Nanobody against a Bacillales DUF4365 protein: what each mutation did at the interface

Target, a DUF4365 domain-containing protein from Bacillales (possibly one domain of it): MQFVTTPGVERLGSRDWNLIITIVTRLYQDNEYFLSFEAKTGNTVVTDGNENHLCTIDKLIFPPYVKVWAIYGDDGNSKYYTFLLPEEY
Starting nanobody (VHH): QVQLQESGGGLVQAGGSLRLSCAASGTTSIIEGMGWYRQAPGKERELVAGINTDGLTLYADSVKSRFTISRDNAKNTVYLQMNSLKPEDTAVYYCAAAEPDDDDPKYWGQGTQVTVSS

Predicted starting complex, target first:
Amino acid sequence: MQFVTTPGVERLGSRDWNLIITIVTRLYQDNEYFLSFEAKTGNTVVTDGNENHLCTIDKLIFPPYVKVWAIYGDDGNSKYYTFLLPEEY
Amino acid sequence: QVQLQESGGGLVQAGGSLRLSCAASGTTSIIEGMGWYRQAPGKERELVAGINTDGLTLYADSVKSRFTISRDNAKNTVYLQMNSLKPEDTAVYYCAAAEPDDDDPKYWGQGTQVTVSS
């Protein structure tokens, strides 16, 4: 499993990539292929593409004024998630 | 205290390949997070690739599938295999290392120039 960041996500300067990658790898095992990260009340809430709750992280991993998506991809050689801002889609 | 030394940069034609190496010294402990950043003239330094001791990799979208990061934990050495190089990959490439539990780089190498000609 590989992980990919866009320029927009890189500029956010997250310090928690080991935690983020661990959570995404777990959600991959549950067949969750679209993830939305958004800060709520000092926590980070992860939802699917239909706003169903998947998990809550007891930490602000991205700034509270942004939404970050993680989208699964498979190019035949590798399986990966791309982290992007919605405006980069 | 940790010292990072890059090597392997140079001039290459578009479509060519280079392999960068970065050796860490000044510690006997395994460095948990290591990676590569690059900076082109007039641009900000940007992430290229990162790797942890478990072999999980993180790539900038612009280099995915063309670049491969790997490491030798016993040597505290990280490698960047750069294939299908484009003129846009021209930059100074910096090795970086993070302290445990912090993904922000604390230690930087001096950089190695990669120039890709068309």

Numbering is sequential along each chain, so it won't match the usual antibody schemes. The site on the target combined an edge strand (Gln2 to Thr5), a helix carrying Glu10, Trp17, Asn18 and Ile21, and nearby loops with Ser14, Arg15, Asp16 and Lys59. In the starting nanobody, CDR2 lay along the strand, with its Thr57 and Tyr59 backbones paired to it and Leu58 pointing at target Phe3, Thr5 and Trp17. CDR3 brought a run of aspartates, 102 to 104, up to target Arg15. Nobody measured binding here: the structures and the effects below all came out of a structure prediction model. Each variant was compared with the best design so far, which I'll call the baseline.

The first variant was Leu58Gly/Asp102Leu. Leu58 in CDR2 sat against the target's Phe3, Thr5 and Trp17, while Asp102 in CDR3 formed a salt bridge with its Arg15. By the model's reckoning, this variant was a weaker binder than the baseline, which stayed as it was. The model couldn't place the new residues with confidence, so there were no new contacts to read. A likely reason is that glycine has no side chain to cover those target residues, though the lost charge at 102 may have mattered too.

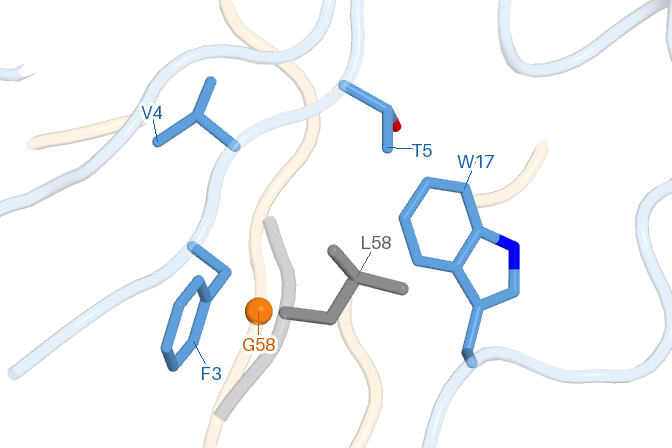
Close-up of Leu58Gly, with the old side chain in gray, the new one in orange and the target's Phe3, Val4, Thr5 and Trp17 in blue. Each close-up shows one of several predicted models, with close polar atoms joined by dashes; the description keeps to bonds found in a majority of the models.

Asp102Glu/Asp103Glu kept both negative charges but lengthened each side chain. Asp102 had the salt bridge to target Arg15; Asp103 lay against Arg15 and Trp17, and its side chain hydrogen-bonded to the backbone of Trp17 and Asn18. The interaction between the target and this variant was predicted to suffer, so the baseline was kept. The modelled pose was too uncertain to show what replaced those contacts. Perhaps the longer glutamates fitted poorly where the shorter aspartates had reached the backbone.

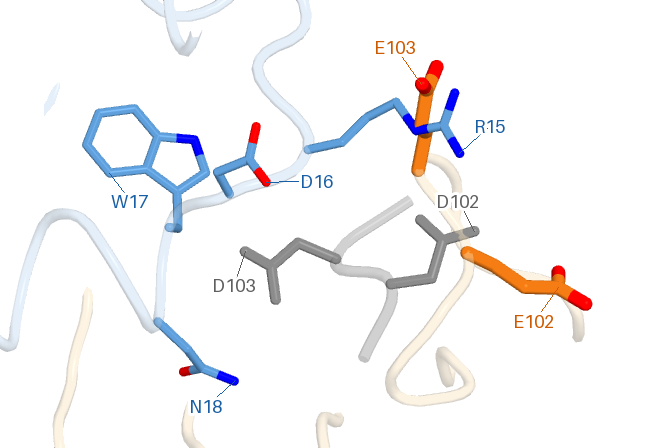
Close-up of Asp103Glu and Asp102Glu near the target's Arg15, Asp16, Trp17 and Asn18.

Leu58Pro/Tyr59Asp changed two neighbours in CDR2. Leu58 covered target Phe3, Thr5 and Trp17; Tyr59 rested on Gln2, and its backbone paired with Phe3 and Thr5. The prediction was that this variant should bind the target less tightly than the baseline, which didn't change. Neither new residue had a trustworthy position. Aspartate has no aromatic ring to replace tyrosine's, which may be part of it, but the two mutations can't be separated.

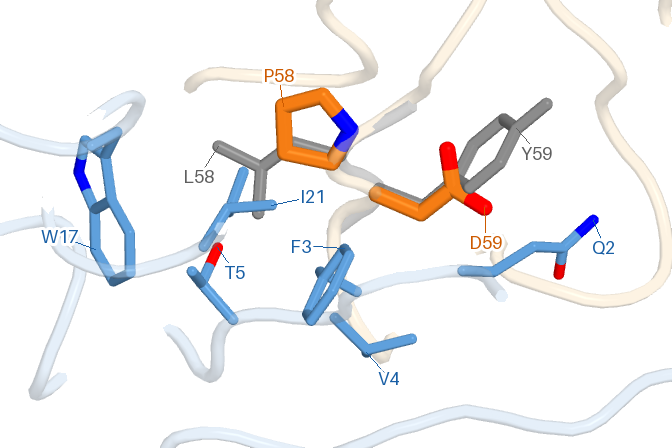
Close-up of Leu58Pro and Tyr59Asp, with the target's Gln2, Phe3, Val4, Thr5, Trp17 and Ile21.

Leu58Met/Asp104Glu was a gentler pair. Leu58 had the same three target neighbours as before, and Asp104 in CDR3 packed against Arg15 and made a salt bridge with it. By the model's reckoning, this was a weaker binder than the baseline, and it wasn't carried forward. The new contacts couldn't be read reliably. Methionine is more flexible than leucine and may have filled the same space less well, though the change at 104 could equally have contributed.

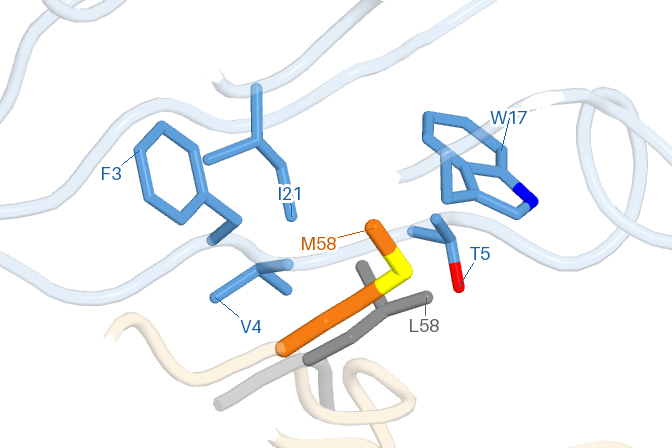
Close-up of Leu58Met beside the target's Phe3, Val4, Thr5, Trp17 and Ile21.

Glu32Ser/Tyr59Gln/Asp103Leu touched all three CDRs. Glu32 in CDR1 only grazed target Asn18. Tyr59 contacted Gln2 and paired with Phe3 and Thr5 through its backbone, while Asp103 held Arg15, Trp17 and the backbone of Asn18. The interaction between the target and this variant was expected to suffer, and the baseline stood. No dependable contacts emerged for the replacements. Leucine at 103 can neither carry a charge towards Arg15 nor hydrogen-bond through its side chain, which probably hurt.

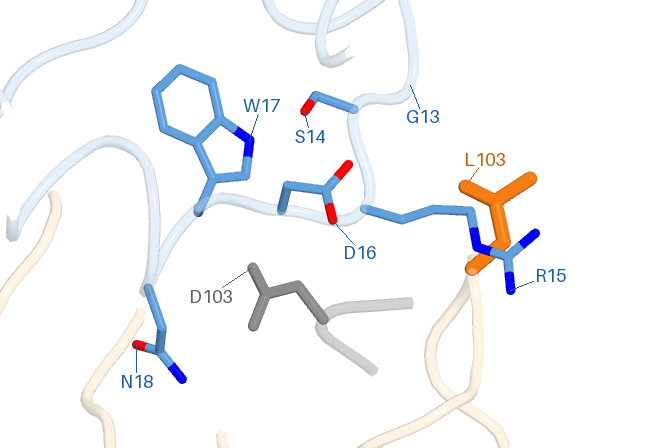
Close-up of Asp103Leu, with the target's Gly13, Ser14, Arg15, Asp16, Trp17 and Asn18.

Asp103Ser/Asp104Glu stayed within CDR3. Asp103 made the contacts just described, and Asp104 had its salt bridge to target Arg15. This variant should, on the prediction, bind the target less tightly than the baseline, so the baseline remained. The model gave no clear view of the altered loop. Serine is smaller than aspartate and uncharged, so it probably made a poorer partner for Arg15.

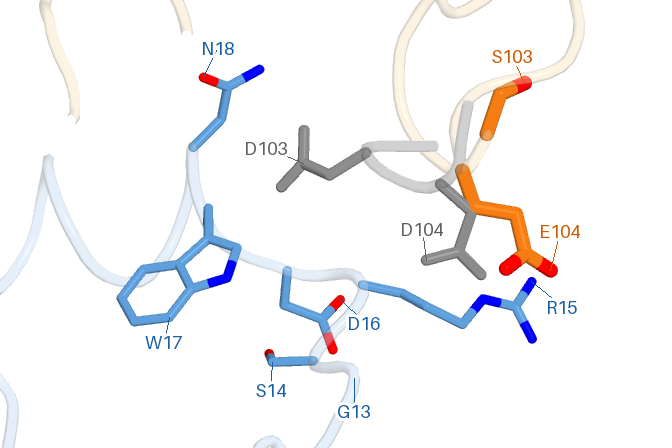
Close-up of Asp103Ser and Asp104Glu near the target's Gly13, Ser14, Arg15, Asp16, Trp17 and Asn18.

Asn52Ser/Thr57Ile/Asp104Gln came next. Asn52 in CDR2 hydrogen-bonded to target Asn18, Thr57 paired with Phe3 backbone to backbone, and Asp104 had the Arg15 salt bridge. By the model's reckoning, the triple variant bound more weakly than the baseline, which was retained. Its interface was too poorly defined to compare contact by contact. Serine is shorter than asparagine and may not have reached Asn18 as well, but any of the three could be responsible.

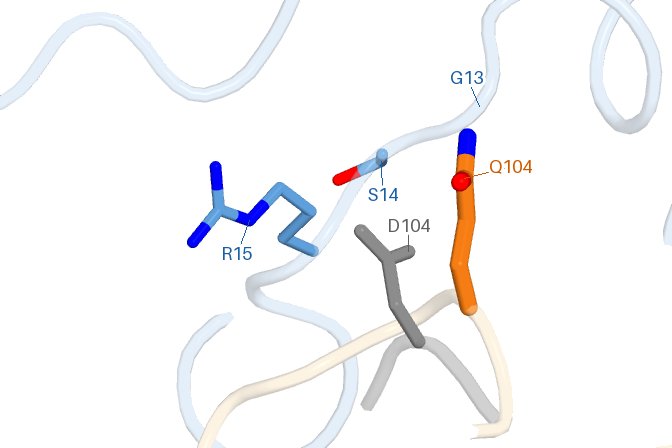
Close-up of Asp104Gln with the target's Gly13, Ser14 and Arg15.

Asn52Ser/Leu58Phe paired the same serine with an aromatic residue at 58. Asn52 had its hydrogen bond to target Asn18, and Leu58 its cover over Phe3, Thr5 and Trp17. The interaction between the target and this variant was predicted to suffer, leaving the baseline in place. Where the new side chains settled was unclear. Phenylalanine is bulkier than leucine and may simply not have fitted the same space.

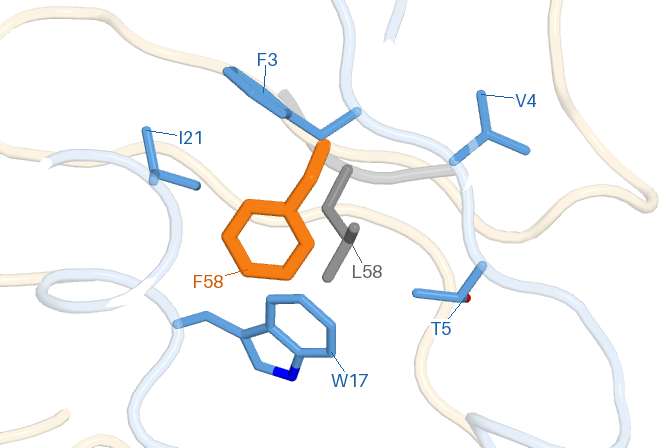
Close-up of Leu58Phe beside the target's Phe3, Val4, Thr5, Trp17 and Ile21.

Asn52Glu/Thr57Ile/Asp103Gly altered the hydrogen bond to target Asn18, the residue whose backbone paired with Phe3, and the aspartate holding Arg15, Trp17 and the Asn18 backbone. The computed result was that this variant should bind the target less tightly than the baseline, which was kept. Again, the replacements couldn't be placed securely. Glycine at 103 removed the whole charged side chain, a plausible cause but not an isolated one.

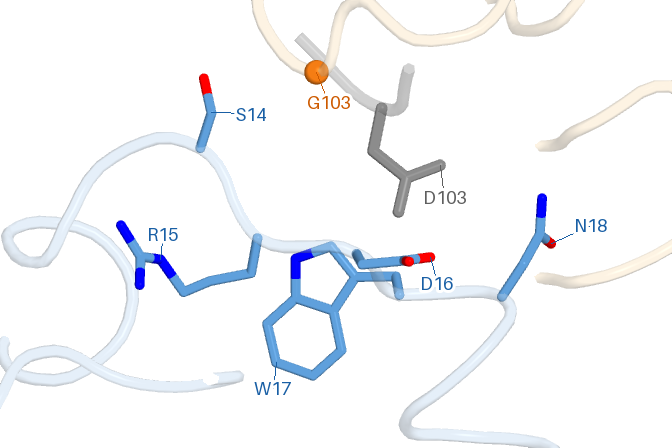
Close-up of Asp103Gly with the target's Ser14, Arg15, Asp16, Trp17 and Asn18.

Glu32Asp/Leu56Asn/Asp104Glu changed one residue in each CDR. Glu32 only grazed target Asn18, Leu56 packed on Ile21, and Asp104 had the salt bridge to Arg15. By the model's reckoning, this variant was a far stronger binder than the baseline, and it became the new baseline. Asp32 now hydrogen-bonded to Asn18. The Asn56 side chain hydrogen-bonded to the backbone of Met1 and packed on Phe3 and Ile21, and Thr57 gained a backbone pairing with Met1. There were losses too: Glu104 sat against Ser14 without the Arg15 salt bridge, and Asp103 gave up its packing on Trp17 and its bond to the Asn18 backbone. Asparagine can hydrogen-bond where leucine can't, which may have helped, but the three mutations were never separated.

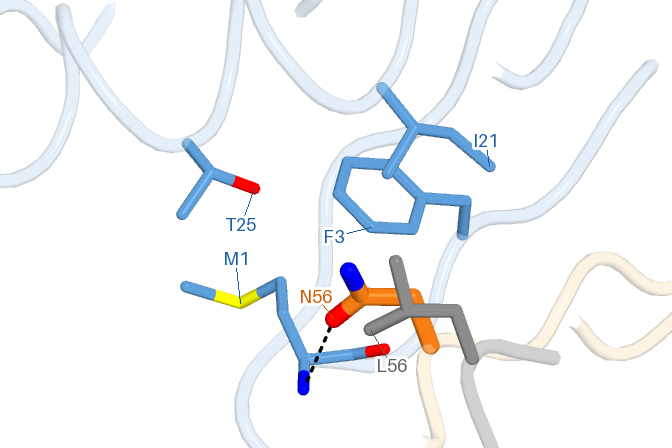
Close-up of Leu56Asn with the target's Met1, Phe3, Ile21 and Thr25.

Ile30Ser/Thr57Pro was built on that design. Ile30 in CDR1 had no steady contact with the target; Thr57 paired through its backbone with Met1 and Phe3. The interaction between the target and this variant was predicted to benefit, so it became the baseline. Pro57 packed on Gln2 and kept the pairing with Phe3, but the one with Met1 went, as did Asn56's hydrogen bond to Met1. Ser30 still touched nothing steadily. Proline's stiffness may have steadied CDR2, though the contacts alone don't explain the gain.

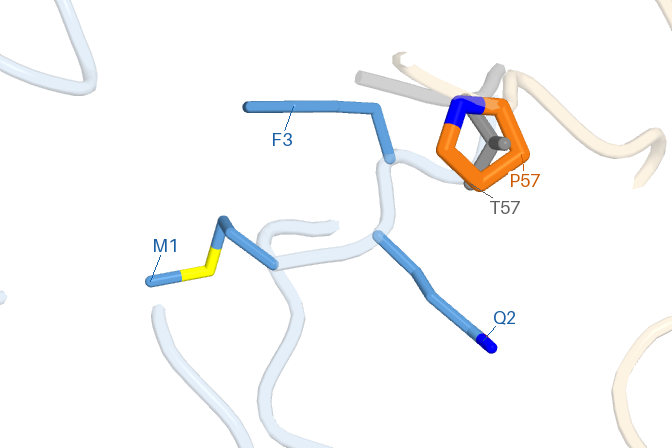
Close-up of Thr57Pro with the target's Met1, Gln2 and Phe3.

Pro57Leu/Leu58Tyr/Tyr59Asn replaced three residues in a row. Pro57 packed on target Gln2 and paired with Phe3; Leu58 now covered Phe3, Val4, Thr5 and Trp17; Tyr59 rested on Gln2 and paired with Phe3 and Thr5. This variant should, by prediction, bind the target far less tightly than the baseline, which stayed put. The model settled on no reliable arrangement for the new stretch. Tyrosine is larger than leucine and polar at its tip, so it probably suited position 58 poorly, but the effect belongs to all three together.

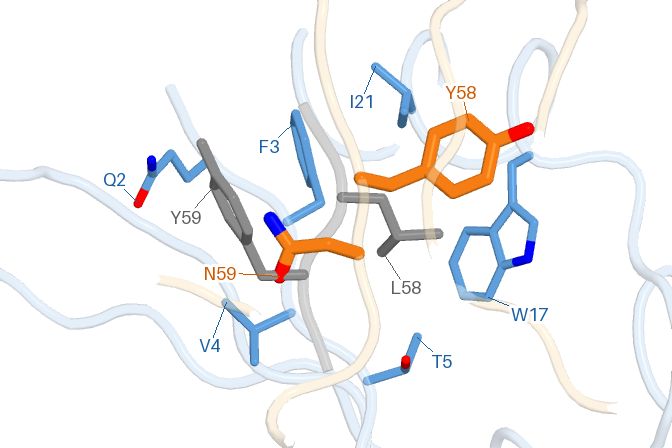
Close-up of Leu58Tyr and Tyr59Asn with the target's Gln2, Phe3, Val4, Thr5, Trp17 and Ile21.

Asp32Ser/Asn56Asp/Tyr59Arg altered the hydrogen bond to target Asn18, the packing on Ile21, and the tyrosine that rested on Gln2 and paired with Phe3 and Thr5. By the model's reckoning, this was a far weaker binder than the baseline, and it was dropped. None of the three new residues could be located with any certainty. Arginine offers length and charge but no aromatic ring, which may be why it didn't stand in for tyrosine.

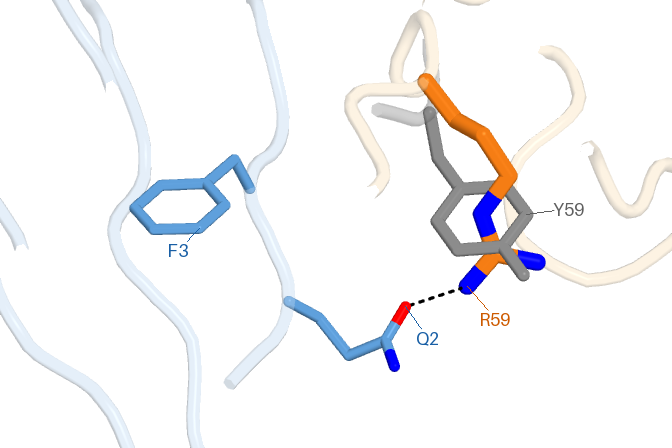
Close-up of Tyr59Arg with the target's Gln2 and Phe3.

Ala98Ile/Glu99Leu/Asp101Gly fell in CDR3, at three positions with no steady contact with the target. The interaction between the target and this variant was predicted to benefit, and it became the baseline. Gly101 now hydrogen-bonded through its backbone to target Lys59, and Asp103 paired backbone to backbone with Arg15. Asp32 packed on Asn18 but also came close to Asp16, a like charge. Tyr59's packing on Gln2 and a hydrogen bond from Glu104 to Ser14 were lost. Ile98 and Leu99 still made no steady contact. Glycine's flexibility may have let the loop settle closer to Lys59.

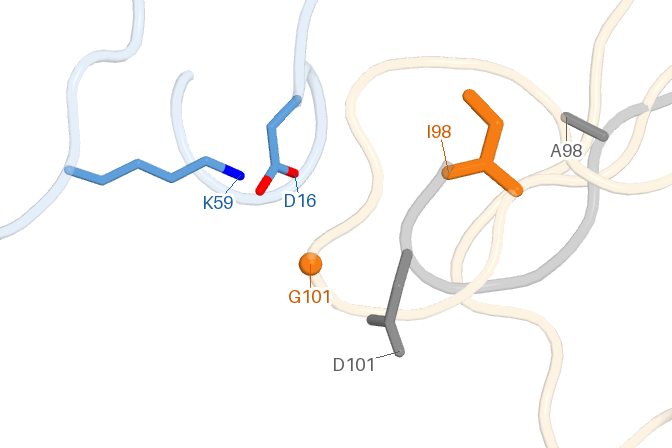
Close-up of Asp101Gly and Ala98Ile with the target's Asp16 and Lys59.

Asn52Ile/Asp102Ser followed. Asn52 hydrogen-bonded to target Asn18 and packed on it, while Asp102 made only marginal contact with Asp16. The model expected this variant to bind the target less tightly than the baseline, which was kept. Ile52 packed on Asn18 and Ile21 but had no hydrogen bond, and Ser102 still only brushed Asp16. Asp103 lost its salt bridge with Lys59, although it and Asp32 also moved out of the like-charge contact with Asp16. Isoleucine's side chain can't hydrogen-bond, which probably cost more than its extra greasy contact gave back.

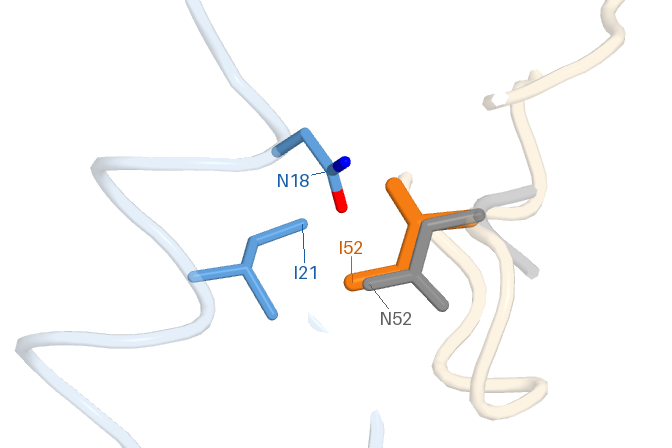
Close-up of Asn52Ile with the target's Asn18 and Ile21.

Asp32Asn/Asn56Tyr/Leu58Val changed three contact residues. Asp32 hydrogen-bonded to target Asn18 and packed on it, close to Asp16; Asn56 packed on Phe3 and Ile21; Leu58 covered Phe3, Val4, Thr5 and Trp17. By the model's reckoning, this variant was a far weaker binder than the baseline, which held. No firm new contacts could be assigned. Valine is smaller than leucine and probably covered less of the target, though the much larger tyrosine at 56 may also have been disruptive.

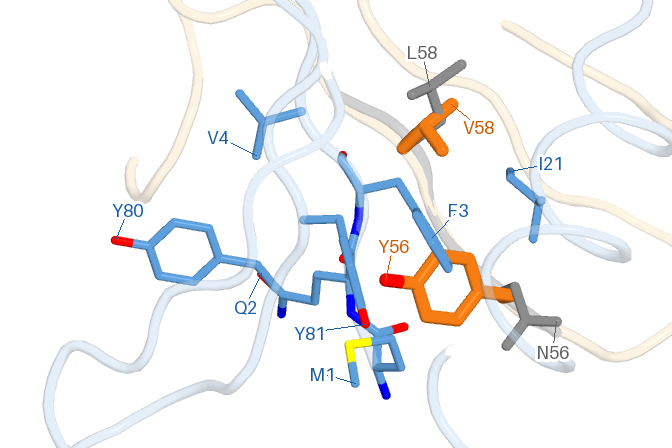
Close-up of Leu58Val and Asn56Tyr with the target's Met1, Gln2, Phe3, Val4, Ile21, Tyr80 and Tyr81.

Asp32Pro/Pro57Ile/Gly101Phe altered the Asp32 contacts with target Asn18, the proline that packed on Gln2 and paired with Phe3, and the glycine bonded to Lys59. The interaction between the target and this variant was predicted to suffer badly, so the baseline stayed. Pro32 only skimmed Asn18. Ile57 paired with both Met1 and Phe3 but lost Gln2, and Phe101 had no steady contact. Asp103 packed on Asp16 and lost its backbone pairing with Arg15. Proline's side chain can't hydrogen-bond to Asn18, one probable cost among several.

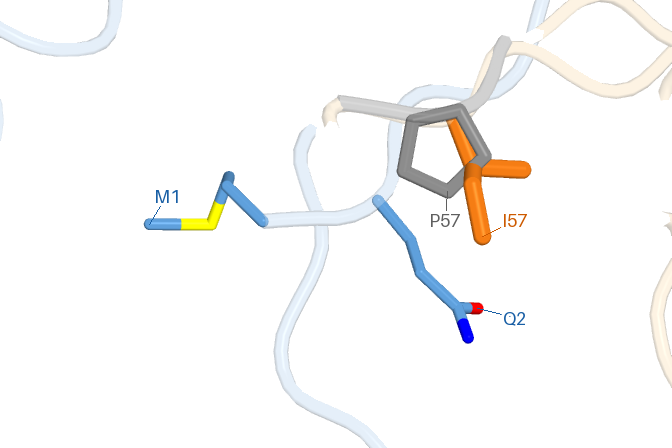
Close-up of Pro57Ile with the target's Met1 and Gln2.

Asp32Phe/Gly101Asn/Pro105Ser again took in Asp32, with its bond to target Asn18, and Gly101, with its bond to Lys59, plus Pro105, which only skimmed Ser14. This variant should, on the prediction, bind the target far less tightly than the baseline, which was left unchanged. Phe32 still packed on Asn18 but without the hydrogen bond, and Asn101 and Ser105 had no steady contact. Asp103 lost its pairing with Arg15, and Glu104 its packing on Ser14. Phenylalanine is large and nonpolar, so it likely made a poor swap for aspartate beside a polar asparagine.

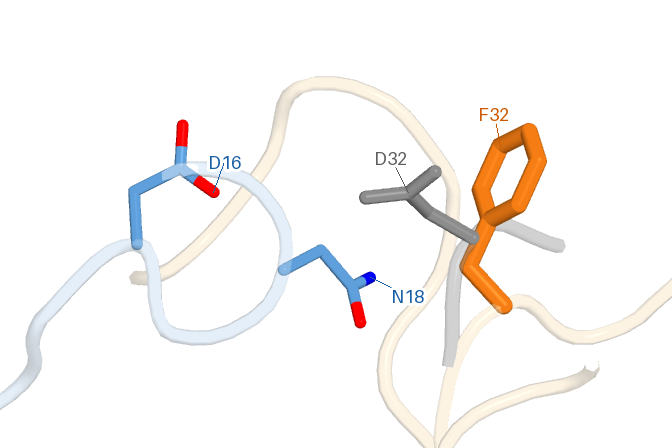
Close-up of Asp32Phe with the target's Asp16 and Asn18.

The overall best was therefore the Ala98Ile/Glu99Leu/Asp101Gly variant, which also carried Ile30Ser, Glu32Asp, Leu56Asn, Thr57Pro and Asp104Glu. It was predicted to bind far more strongly than the starting nanobody, with a confidently modelled interface.
Final design: QVQLQESGGGLVQAGGSLRLSCAASGTTSSIDGMGWYRQAPGKERELVAGINTDGNPLYADSVKSRFTISRDNAKNTVYLQMNSLKPEDTAVYYCAAILPGDDEPKYWGQGTQVTVSS

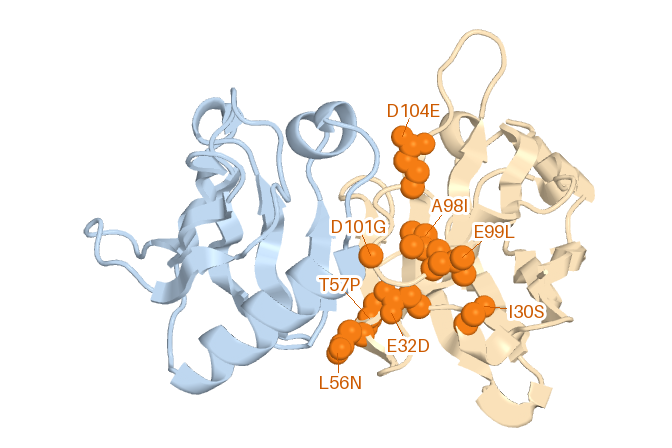
The whole final complex, with the target in pale blue, the binder in pale orange and the side chains that differ from the start as orange spheres.

So what does this target want from a binder? The predictions favor a CDR2 that runs along the target's Gln2 to Thr5 strand. Leucine is the best-supported choice at 58: glycine, proline, methionine, phenylalanine, tyrosine and valine all appeared in weaker variants, always alongside other mutations. Keep tyrosine at 59, where aspartate, glutamine, asparagine and arginine did no better. At 52, asparagine suits target Asn18; avoid serine, glutamate and isoleucine. Proline at 57 and asparagine at 56 came in with improved variants, while isoleucine or leucine at 57, and aspartate or tyrosine at 56, came with weaker ones.

In CDR1, a short acidic side chain at 32 is favored for its hydrogen bond to Asn18, even with target Asp16 nearby. Serine, asparagine, proline and phenylalanine there all came with losses, though asparagine's failure isn't explained by any contact. In CDR3, keep aspartate at 103, near target Arg15 and Lys59, rather than glutamate, leucine, serine or glycine. Aspartate at 102 also looks worth keeping, on thinner evidence. Glycine at 101 is favored for its backbone bond to Lys59, which phenylalanine and asparagine lost. Position 104 is ambiguous: glutamate appeared in both weaker and stronger variants, so its company seems to matter. The framework contacts from Asp61 to target Val4 and Thr5, and from Lys64 to Val4, Tyr80 and Asp75, were never tested by mutation, so leaving them alone is the cautious choice.